# A nanobody against an LXG domain

The surface this nanobody covers is mostly helical, with a short stretch of strand and a few loop residues, and it mixes hydrophobic side chains with acidic ones. It belongs to the target, the LXG domain of a WXG superfamily protein from Bacillota.

Target sequence: MRVKILEHELELANQLSAIEQLFMAIEEKLKDTGYAFTSLTVDGEKIETDYVLYLSQRIGEIKEIEVGVESFRTILAEIMASAEDYLGRARPEVEKLSAEFYQGPTEESWHKFTQLLEGLQWLLEVVTTLESYHPEKQNTPGWSGEFDEKIKQLQEALQNSDHVLLGDLLQYEISPLFSAIDKEIKELMKTEGYANDPN

Starting nanobody: QVQLVESGGGLVQAGGSLRLSCAASGRTSRITLMGWFRQAPGKEREFVAVVRLSDGSTDYAHSVKGRFTISRDNAKNTVYLQMNSLKPEDTAVYYCAVEVGRFLVGVLLYWGQGTQVTVSS

The predicted pose of the binder on its target:
């Protein structure tokens, strides 16, 4: 099957091993180009999710894959703005939710916690992406690793129904982490020169 | 940085049943799919079954539909493949696989070492 990534063309065998080769090639060919991966167009059909499943079911028949991309600057700016907005709303809610767990969580408290877990997973994706594009992070402990560990601690406390520990994790681990991430995102937005030209 | 450990393979007579399991460890929070693939002698590796972690929905290869059932533990780091009405053509090395999403970069596949399933006639 023929694969088109920007100006590059590759030939991959029509076998399952080619799926991994495809995504390794996408990562390699897009690195330092200013473009980010967004979709695949497989024999004229655009897909944006479930890539491995879709490809594996059709791997013997695929003739052409075109890799969809978007401007990295535009996507990153939008993601950082969305993360900033999320953190601004979520930080006070994390502190309130911590107090609710100390006092005995209600059904609404558990709904808020579920929403927080979804936000944490999304924020982990943002942090991991920003780390991939930050040159000095190779010599600094990764935020994604620390963040992932805190999510695991929350999940363990949830499994044990340990409301005091959930309160402690929210107040002393999650809230400070949100503050640190918010500060870093603000700094990155300044250094990226978010559309200003000083005339 | 996901590690996979398969178990449950072995020798079984045609018409019999076998249950495979795969335990995932490491950075499991970004796993989007868990599933099973197989490779028969002299053939290419093929898709068998998957489960999506987002909503628990499943998908199967046509050749195993109705005979095989994929499920996962409520702890969410272990998947099982219940194989019923086994045929000699199901003889293969069965590989556990997980898809890890990488935002804006694509996906990674992690493979287990495989477990042999042999179905005698």
């Amino acid at each position: 099957m023929r694969v088109k990534i920007l100006e590059h063309e590759l030939e991959l065998a029509n076998q399952l091993s080619a799926i991994e080769q495809l995504f390794m090639a996408i990562e390699e060919k897009l690195k330092d180009t200013g473009y980010a991966f967004t979709s695949l167009t497989v024999d004229g059909e655009k897909i944006e999710t479930d890539y491995v499943l879709y490809l594996s079911q059709r791997i013997g028949e695929i003739k052409e894959i075109e890799v969809g991309v978007e401007s990295f600057r535009t996507i990153l700016a939008e993601i950082m703005a969305s993360a900033e907005d999320y953190l601004g709303r979520a930080r006070p809610e994390v502190e309130k939710l911590s107090a609710e767990f100390y006092q005995g969580p209600t059904e609404e408290s558990w709904h808020k916690f579920t929403q927080l877990l979804e936000g944490l997973q999304w924020l982990l994706e943002v942090v991991t992406t920003l780390e991939s594009y930050h040159p000095e992070k190779q010599n600094t402990p990764g935020w994604s690793g620390e963040f992932d560990e805190k999510i695991k601690q929350l999940q363990e406390a949830l499994q044990n129904s340990d409301h005091v520990l959930l309160g402690d994790l929210l107040q002393y681990e999650i809230s400070p982490l949100f503050s640190a991430i918010d500060k870093e995102i603000k700094e990155l937005m300044k250094t990226e020169g978010y559309a200003n030209d000083p005339n | 940085q996901v590690q996979l450990v398969e178990s449950g393979g072995g020798l079984v007579q045609a018409g019999g049943s076998l249950r495979l399991s795969c335990a995932a460890s490491g950075r499991t929070s970004r796993i989007t799919l868990m599933g099973w693939f197989r490779q028969a002698p002299g053939k290419e590796r093929e898709f068998v079954a998957v489960v999506r972690l987002s909503d628990g929905s499943t998908d199967y290869a046509h050749s195993v539909k109705g005979r095989f059932t994929i499920s996962r533990d409520n702890a969410k780091n272990t998947v099982y493949l219940q194989m019923n009405s086994l045929k000699p053509e199901d003889t293969a090395v069965y590989y556990c696989a997980v898809e890890v999403g990488r935002f804006l970069v694509g996906v990674l596949l992690y493979w287990g070492q495989g477990t042999q399933v042999t179905v005698s006639s």

Residues are numbered sequentially along each chain, not by an antibody scheme, and every mutation is in the binder. All structures and binding effects here are predictions and may be mistaken. The starting nanobody serves as the first lead.

1. R30E/R52K/D59V ranks lower than the starting design. In the lead, R30 of CDR1 rests on target L124 and T128, while in CDR2, R52 forms a salt bridge with target D50 and D59 lies against target L53. Lysine keeps the positive charge but lacks arginine's broad hydrogen-bonding group. The variant has no reliable pose, so the cost cannot be traced to any one mutation.

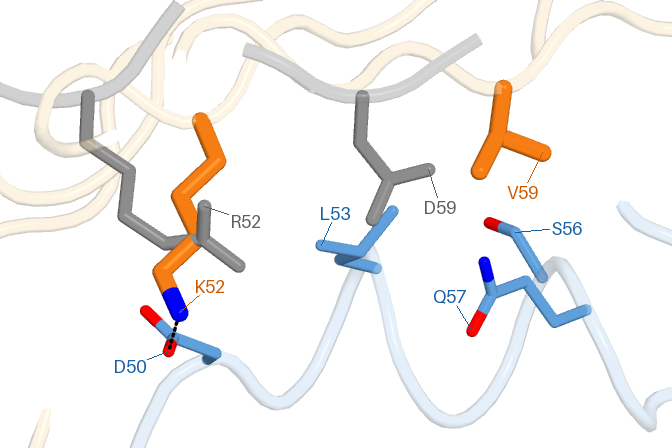
R52K/D59V near target D50, L53 and Q57, with old side chains in gray, new ones in orange and target residues in blue. Throughout, dashed lines are the polar contacts of just the one model drawn; the discussion ignores those that don't recur across predictions.

2. G106V/L109Y, both in CDR3, is predicted to be harmful. G106 only grazes target F23 and F37, and L109 sits against target V52. Both mutations add bulk, and valine also restricts the backbone. Either shape may suit the loop poorly, but the variant cannot be placed with confidence.

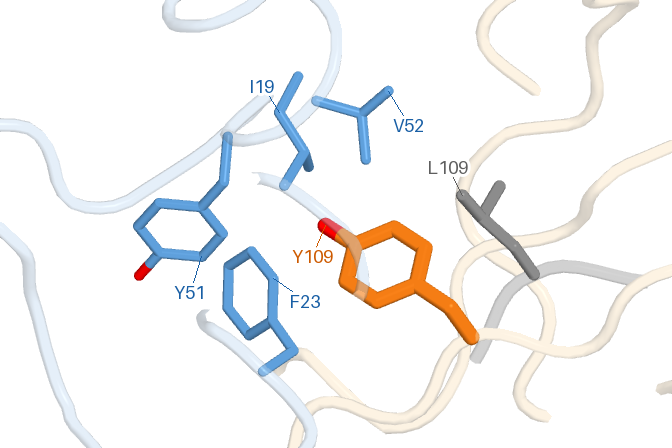
L109Y beside target I19, F23, Y51 and V52.

3. F103I alone ranks lower. The CDR3 phenylalanine lies across target E125 and T129, a helical turn apart. A smaller, branched side chain may cover that surface less well in this background, though there is no dependable pose to check.

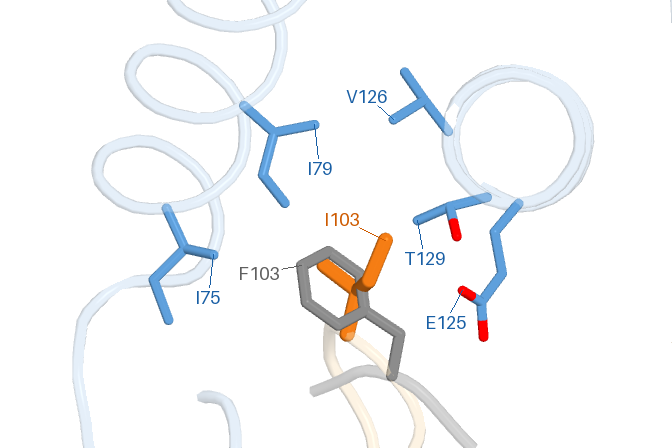
F103I among target I79, E125, V126 and T129.

4. With R27M/V50I/E99T, the design ranks far lower. R27 of CDR1 brushes target S144, G145 and D148, V50 of CDR2 meets target L53, and E99 of CDR3 meets target V52. Losing a positive charge near an aspartate could matter, as could reshaping the other side chains, but the new binding geometry is unresolved.

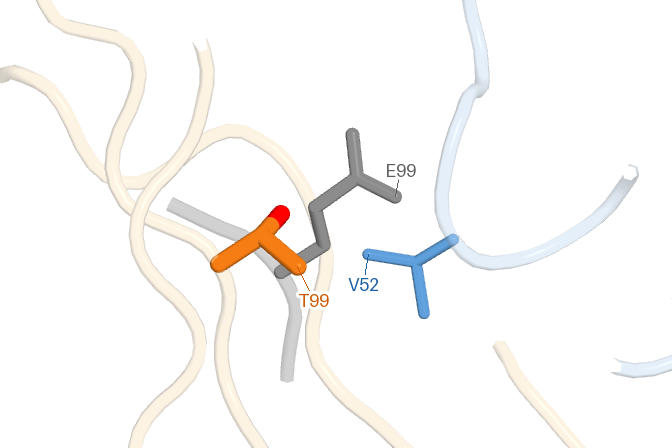
E99T next to target V52.

5. R30Q/V50T/R52H is predicted to be very harmful. Threonine puts a hydroxyl where V50 touches the hydrophobic target L53, and the short, mostly neutral histidine is unlikely to keep R52's salt bridge to target D50. Glutamine alters the side chain facing target L124 and T128. Without a trustworthy pose, all remain possible causes.

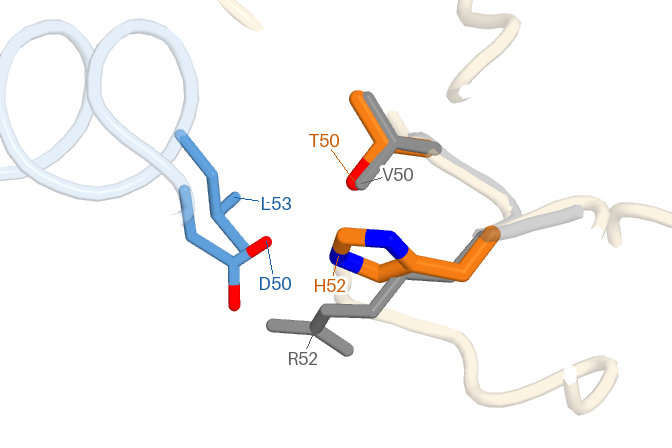
R52H/V50T overlaid on the earlier design's pose, with target D50 and L53.

6. R52Y by itself ranks far lower. Tyrosine cannot form arginine's salt bridge with target D50, and no convincing pose emerges. This single mutation suggests that the charge pair matters, although the lysine variant in step 1 leaves open whether charge alone is enough.

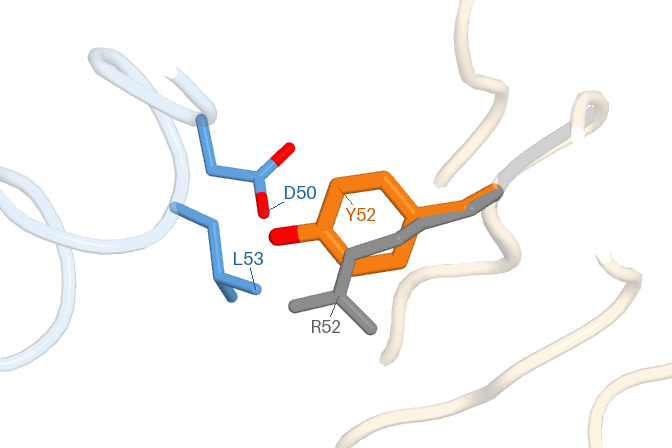
R52Y overlaid on the earlier design's pose, with target D50 and L53.

7. E99I/L104E/L109W ranks lower, so the starting design remains the current lead. L104 of CDR3 nestles against target A36, I75 and I79 while its backbone hydrogen-bonds to that of target F37. Burying a glutamate there is probably costly. However, E99 and L109, both on target V52, change too, and the variant's placement is uncertain.

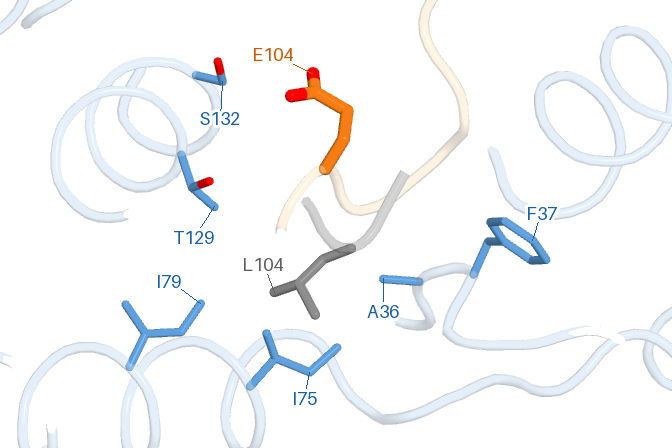
L104E among target A36, F37, I75 and I79.

8. R30L/F103I/V107P ranks far higher and becomes the current lead. L30 keeps arginine's contacts with target L124 and T128 and adds E125. I103 stays on target E125 and reaches the hydrophobic I79 and V126. In CDR3, P107 touches target Y51 as well as the F23 that valine met, in keeping with proline's liking for aromatic rings. Binder R27 and S29 also settle against target D148. Since F103I alone ranks lower, either its companions outweigh it or they change how it fits.

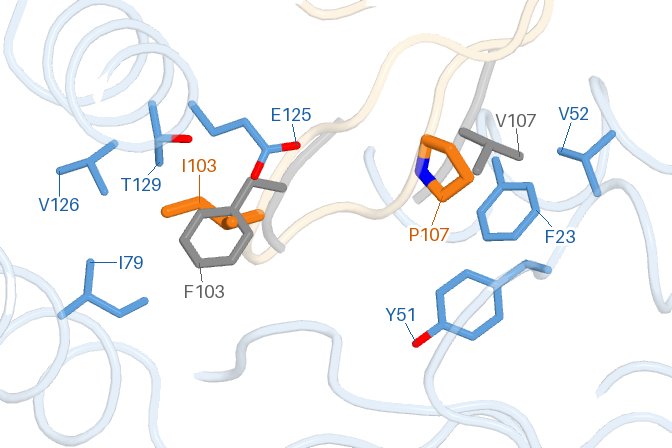
F103I/V107P with target F23, Y51, I79, E125 and V126.

9. R102K/G106M ranks far below the new lead. R102 of CDR3 forms a salt bridge with target E27, which lysine may not reproduce, and methionine puts a long chain where glycine skims target F23 and F37. Crowding is plausible, but no reliable pose confirms it.

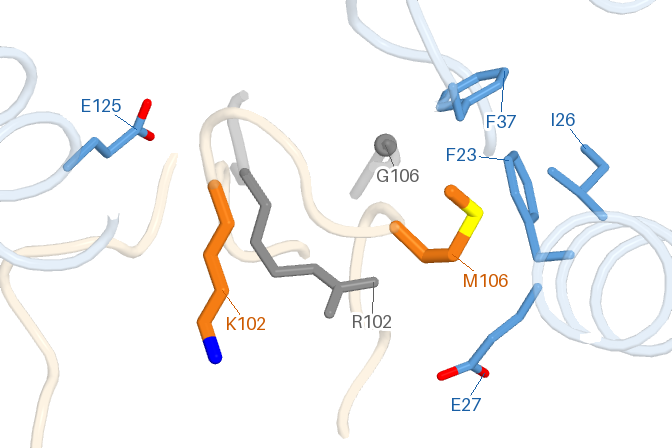
G106M/R102K near target F23, I26, E27 and F37.

10. E99G/R102L is predicted to be strongly harmful. Leucine cannot pair with target E27 as R102 does, and glycine removes the side chain resting on target V52 while probably loosening CDR3. The complex is too uncertain to separate these effects.

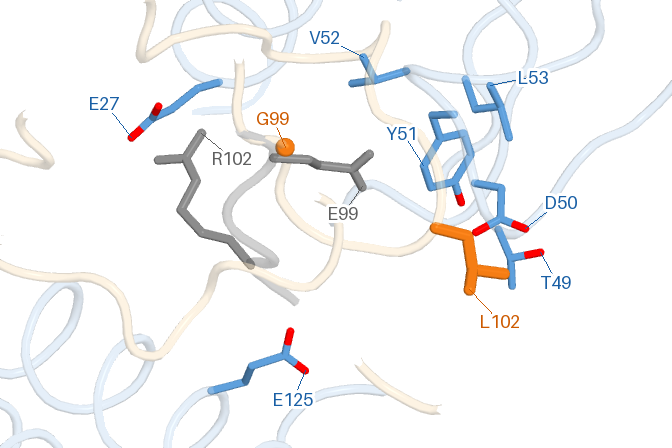
R102L/E99G overlaid on the earlier design's pose, with target E27, D50, Y51 and V52.

11. The combination L33I/G106D/L109I ranks much lower. L33 of CDR1 lies on target L53, and L109 on target V52; isoleucine moves each branch point closer to the backbone. Aspartate brings a charge toward the rings of target F23 and F37 and the acidic E27. That looks unfavorable, though the variant has no settled pose to show it.

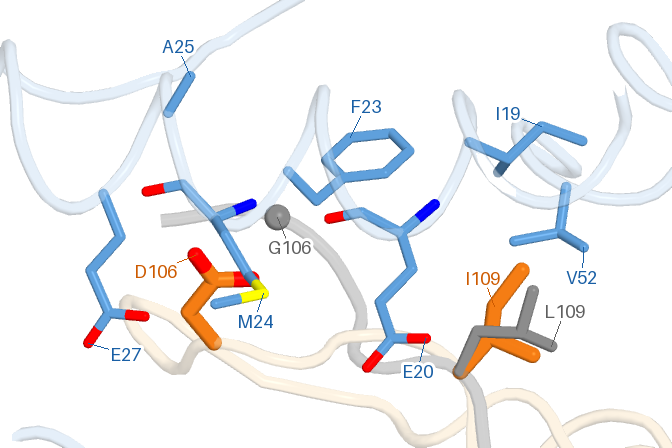
L109I/G106D overlaid on the earlier design's pose, with target E20, F23, E27 and V52.

12. S29H ranks far lower. This CDR1 serine hydrogen-bonds to both the side chain and backbone of target D148 and tucks against I151, while its own backbone bonds to target Q121 and D148. Histidine touches target L124 and D148 without those bonds. Binder G26 also loses its hydrogen bond to target K152, and R27 its contact with target D148. The larger ring seems to displace the loop, and a new contact between binder L104 and target Y133 does not compensate.

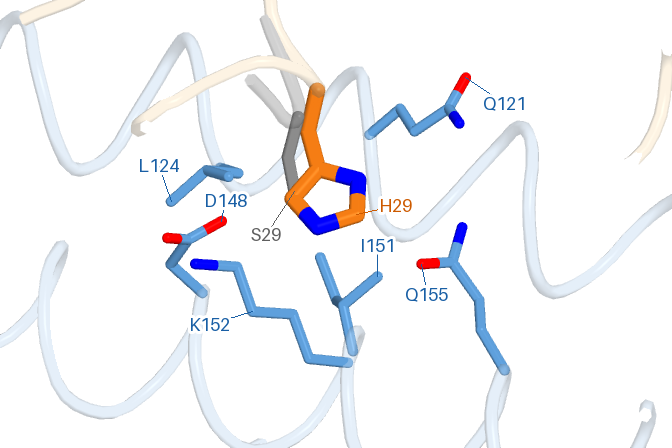
S29H among target Q121, L124, D148, I151 and K152.

13. G106P is predicted to be helpful and joins the current lead. Where glycine hardly reaches the target, proline fits against its F23, I26 and F37. The compact, nonpolar ring probably fills spare room and may steady CDR3 beside P107. Variants with valine, methionine or aspartate here rank lower, which hints at a specific shape requirement, although each carries other mutations.

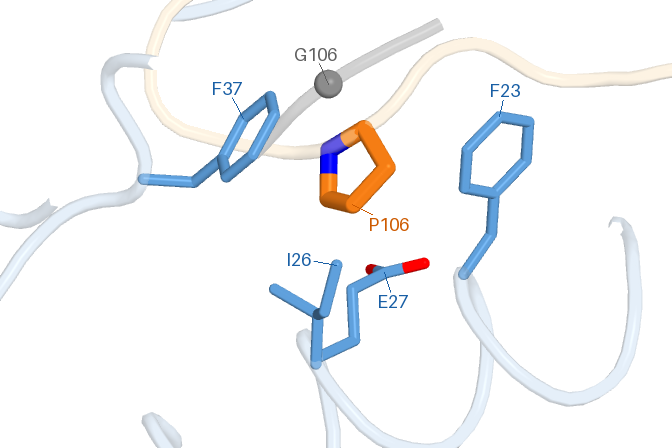
G106P with target F23, I26, E27 and F37.

14. L33N/I103L ranks higher, and both mutations are carried forward. N33 keeps leucine's contact with target L53 and adds a hydrogen bond to target D50, a natural partner for an amide. L103 touches the same target residues as I103 does in the lead: I79, E125, V126 and T129. Binder E99 gains contact with target D50 and a hydrogen bond to the backbone of Y51, while binder E44 and D59 leave target Q15 and L53, respectively. The new polar bonds may explain the gain, but neither mutation is tested alone.

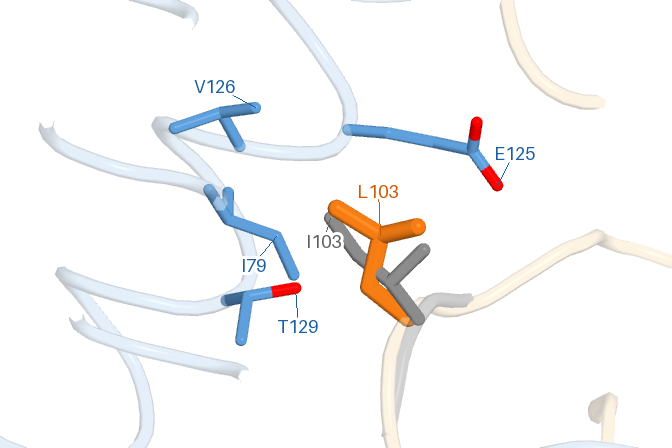
I103L against target I79, E125, V126 and T129.

15. G26K/S29D is predicted to be very harmful. G26's backbone hydrogen bond to target K152 disappears, and lysine finds no lasting partner. D29 gives up serine's hold on target D148 and I151 and merely grazes Q121. Binder R27 loses contacts with target S144 and G145, and L30 with target L124, though L103 gains a backbone hydrogen bond to target E125. Each mutation introduces a charge near a like charge, so repulsion may be pushing CDR1 away.

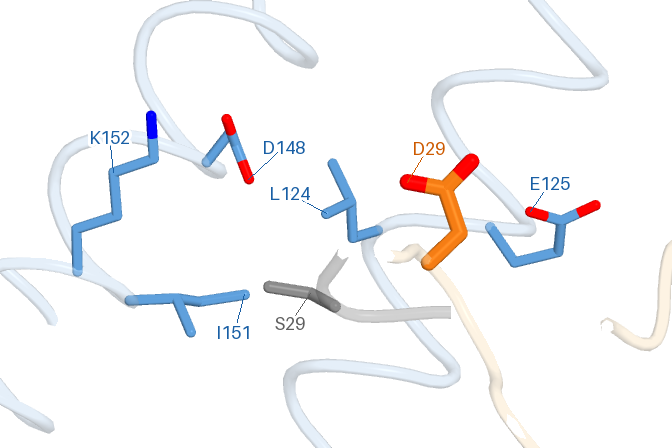
S29D near target L124, D148, I151 and K152.

16. P107L ranks far lower and is not kept. Proline lies against target F23 and Y51, whereas the leucine variant cannot be confidently positioned. The ring's shape or its restraint on the backbone probably matters in this lead.

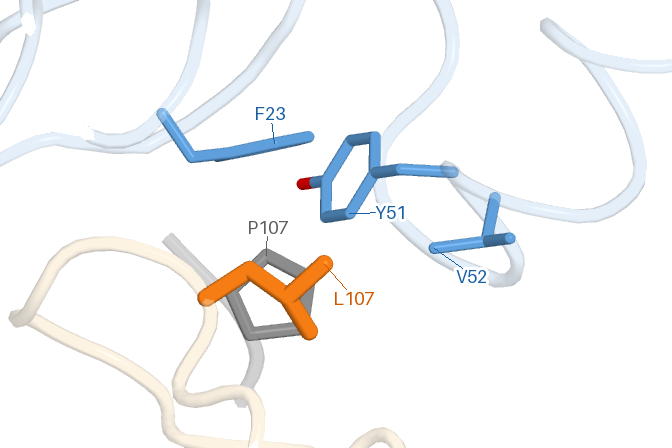
P107L beside target F23, Y51 and V52.

The best design overall is the lead from step 14. It carries R30L/L33N/F103L/G106P/V107P, ranks far higher than the start and has a confidently predicted interface.

Final nanobody: QVQLVESGGGLVQAGGSLRLSCAASGRTSLITNMGWFRQAPGKEREFVAVVRLSDGSTDYAHSVKGRFTISRDNAKNTVYLQMNSLKPEDTAVYYCAVEVGRLLVPPLLYWGQGTQVTVSS

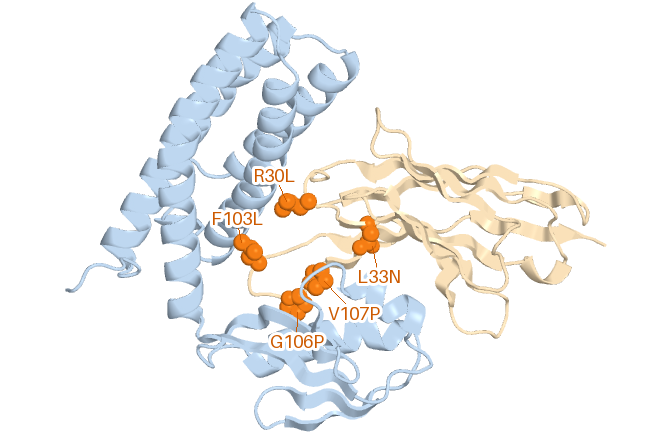
The whole final complex, with the target in pale blue, the binder in pale orange and side chains that differ from the start as orange spheres.

Against this target, the predictions favor a compact, nonpolar stretch in CDR3. Leucines at binder positions 103 and 104 cover the patch around target I79 and T129, with the L104 backbone bonded to target F37. Prolines at 106 and 107 meet target F23, I26, F37 and Y51. In CDR1, L30 adds contact with target L124 and E125.

Around this core, the predictions favor polar partners for the target's acids: binder R52 and N33 for D50, binder R102 for E27, and the small binder S29 for D148. Binder G26 bonds through its backbone to target K152, and binder E99 bonds to the backbone of target Y51 to L53, despite the like charge of D50 nearby.

The changes to avoid, on these predictions, are bulk at binder position 29, tyrosine at 52 and leucine in place of P107. Evidence from combined mutations also argues, less directly, against replacing R102 or E99, placing like charges opposite target D148 and K152, and putting acids at binder positions 104 or 106.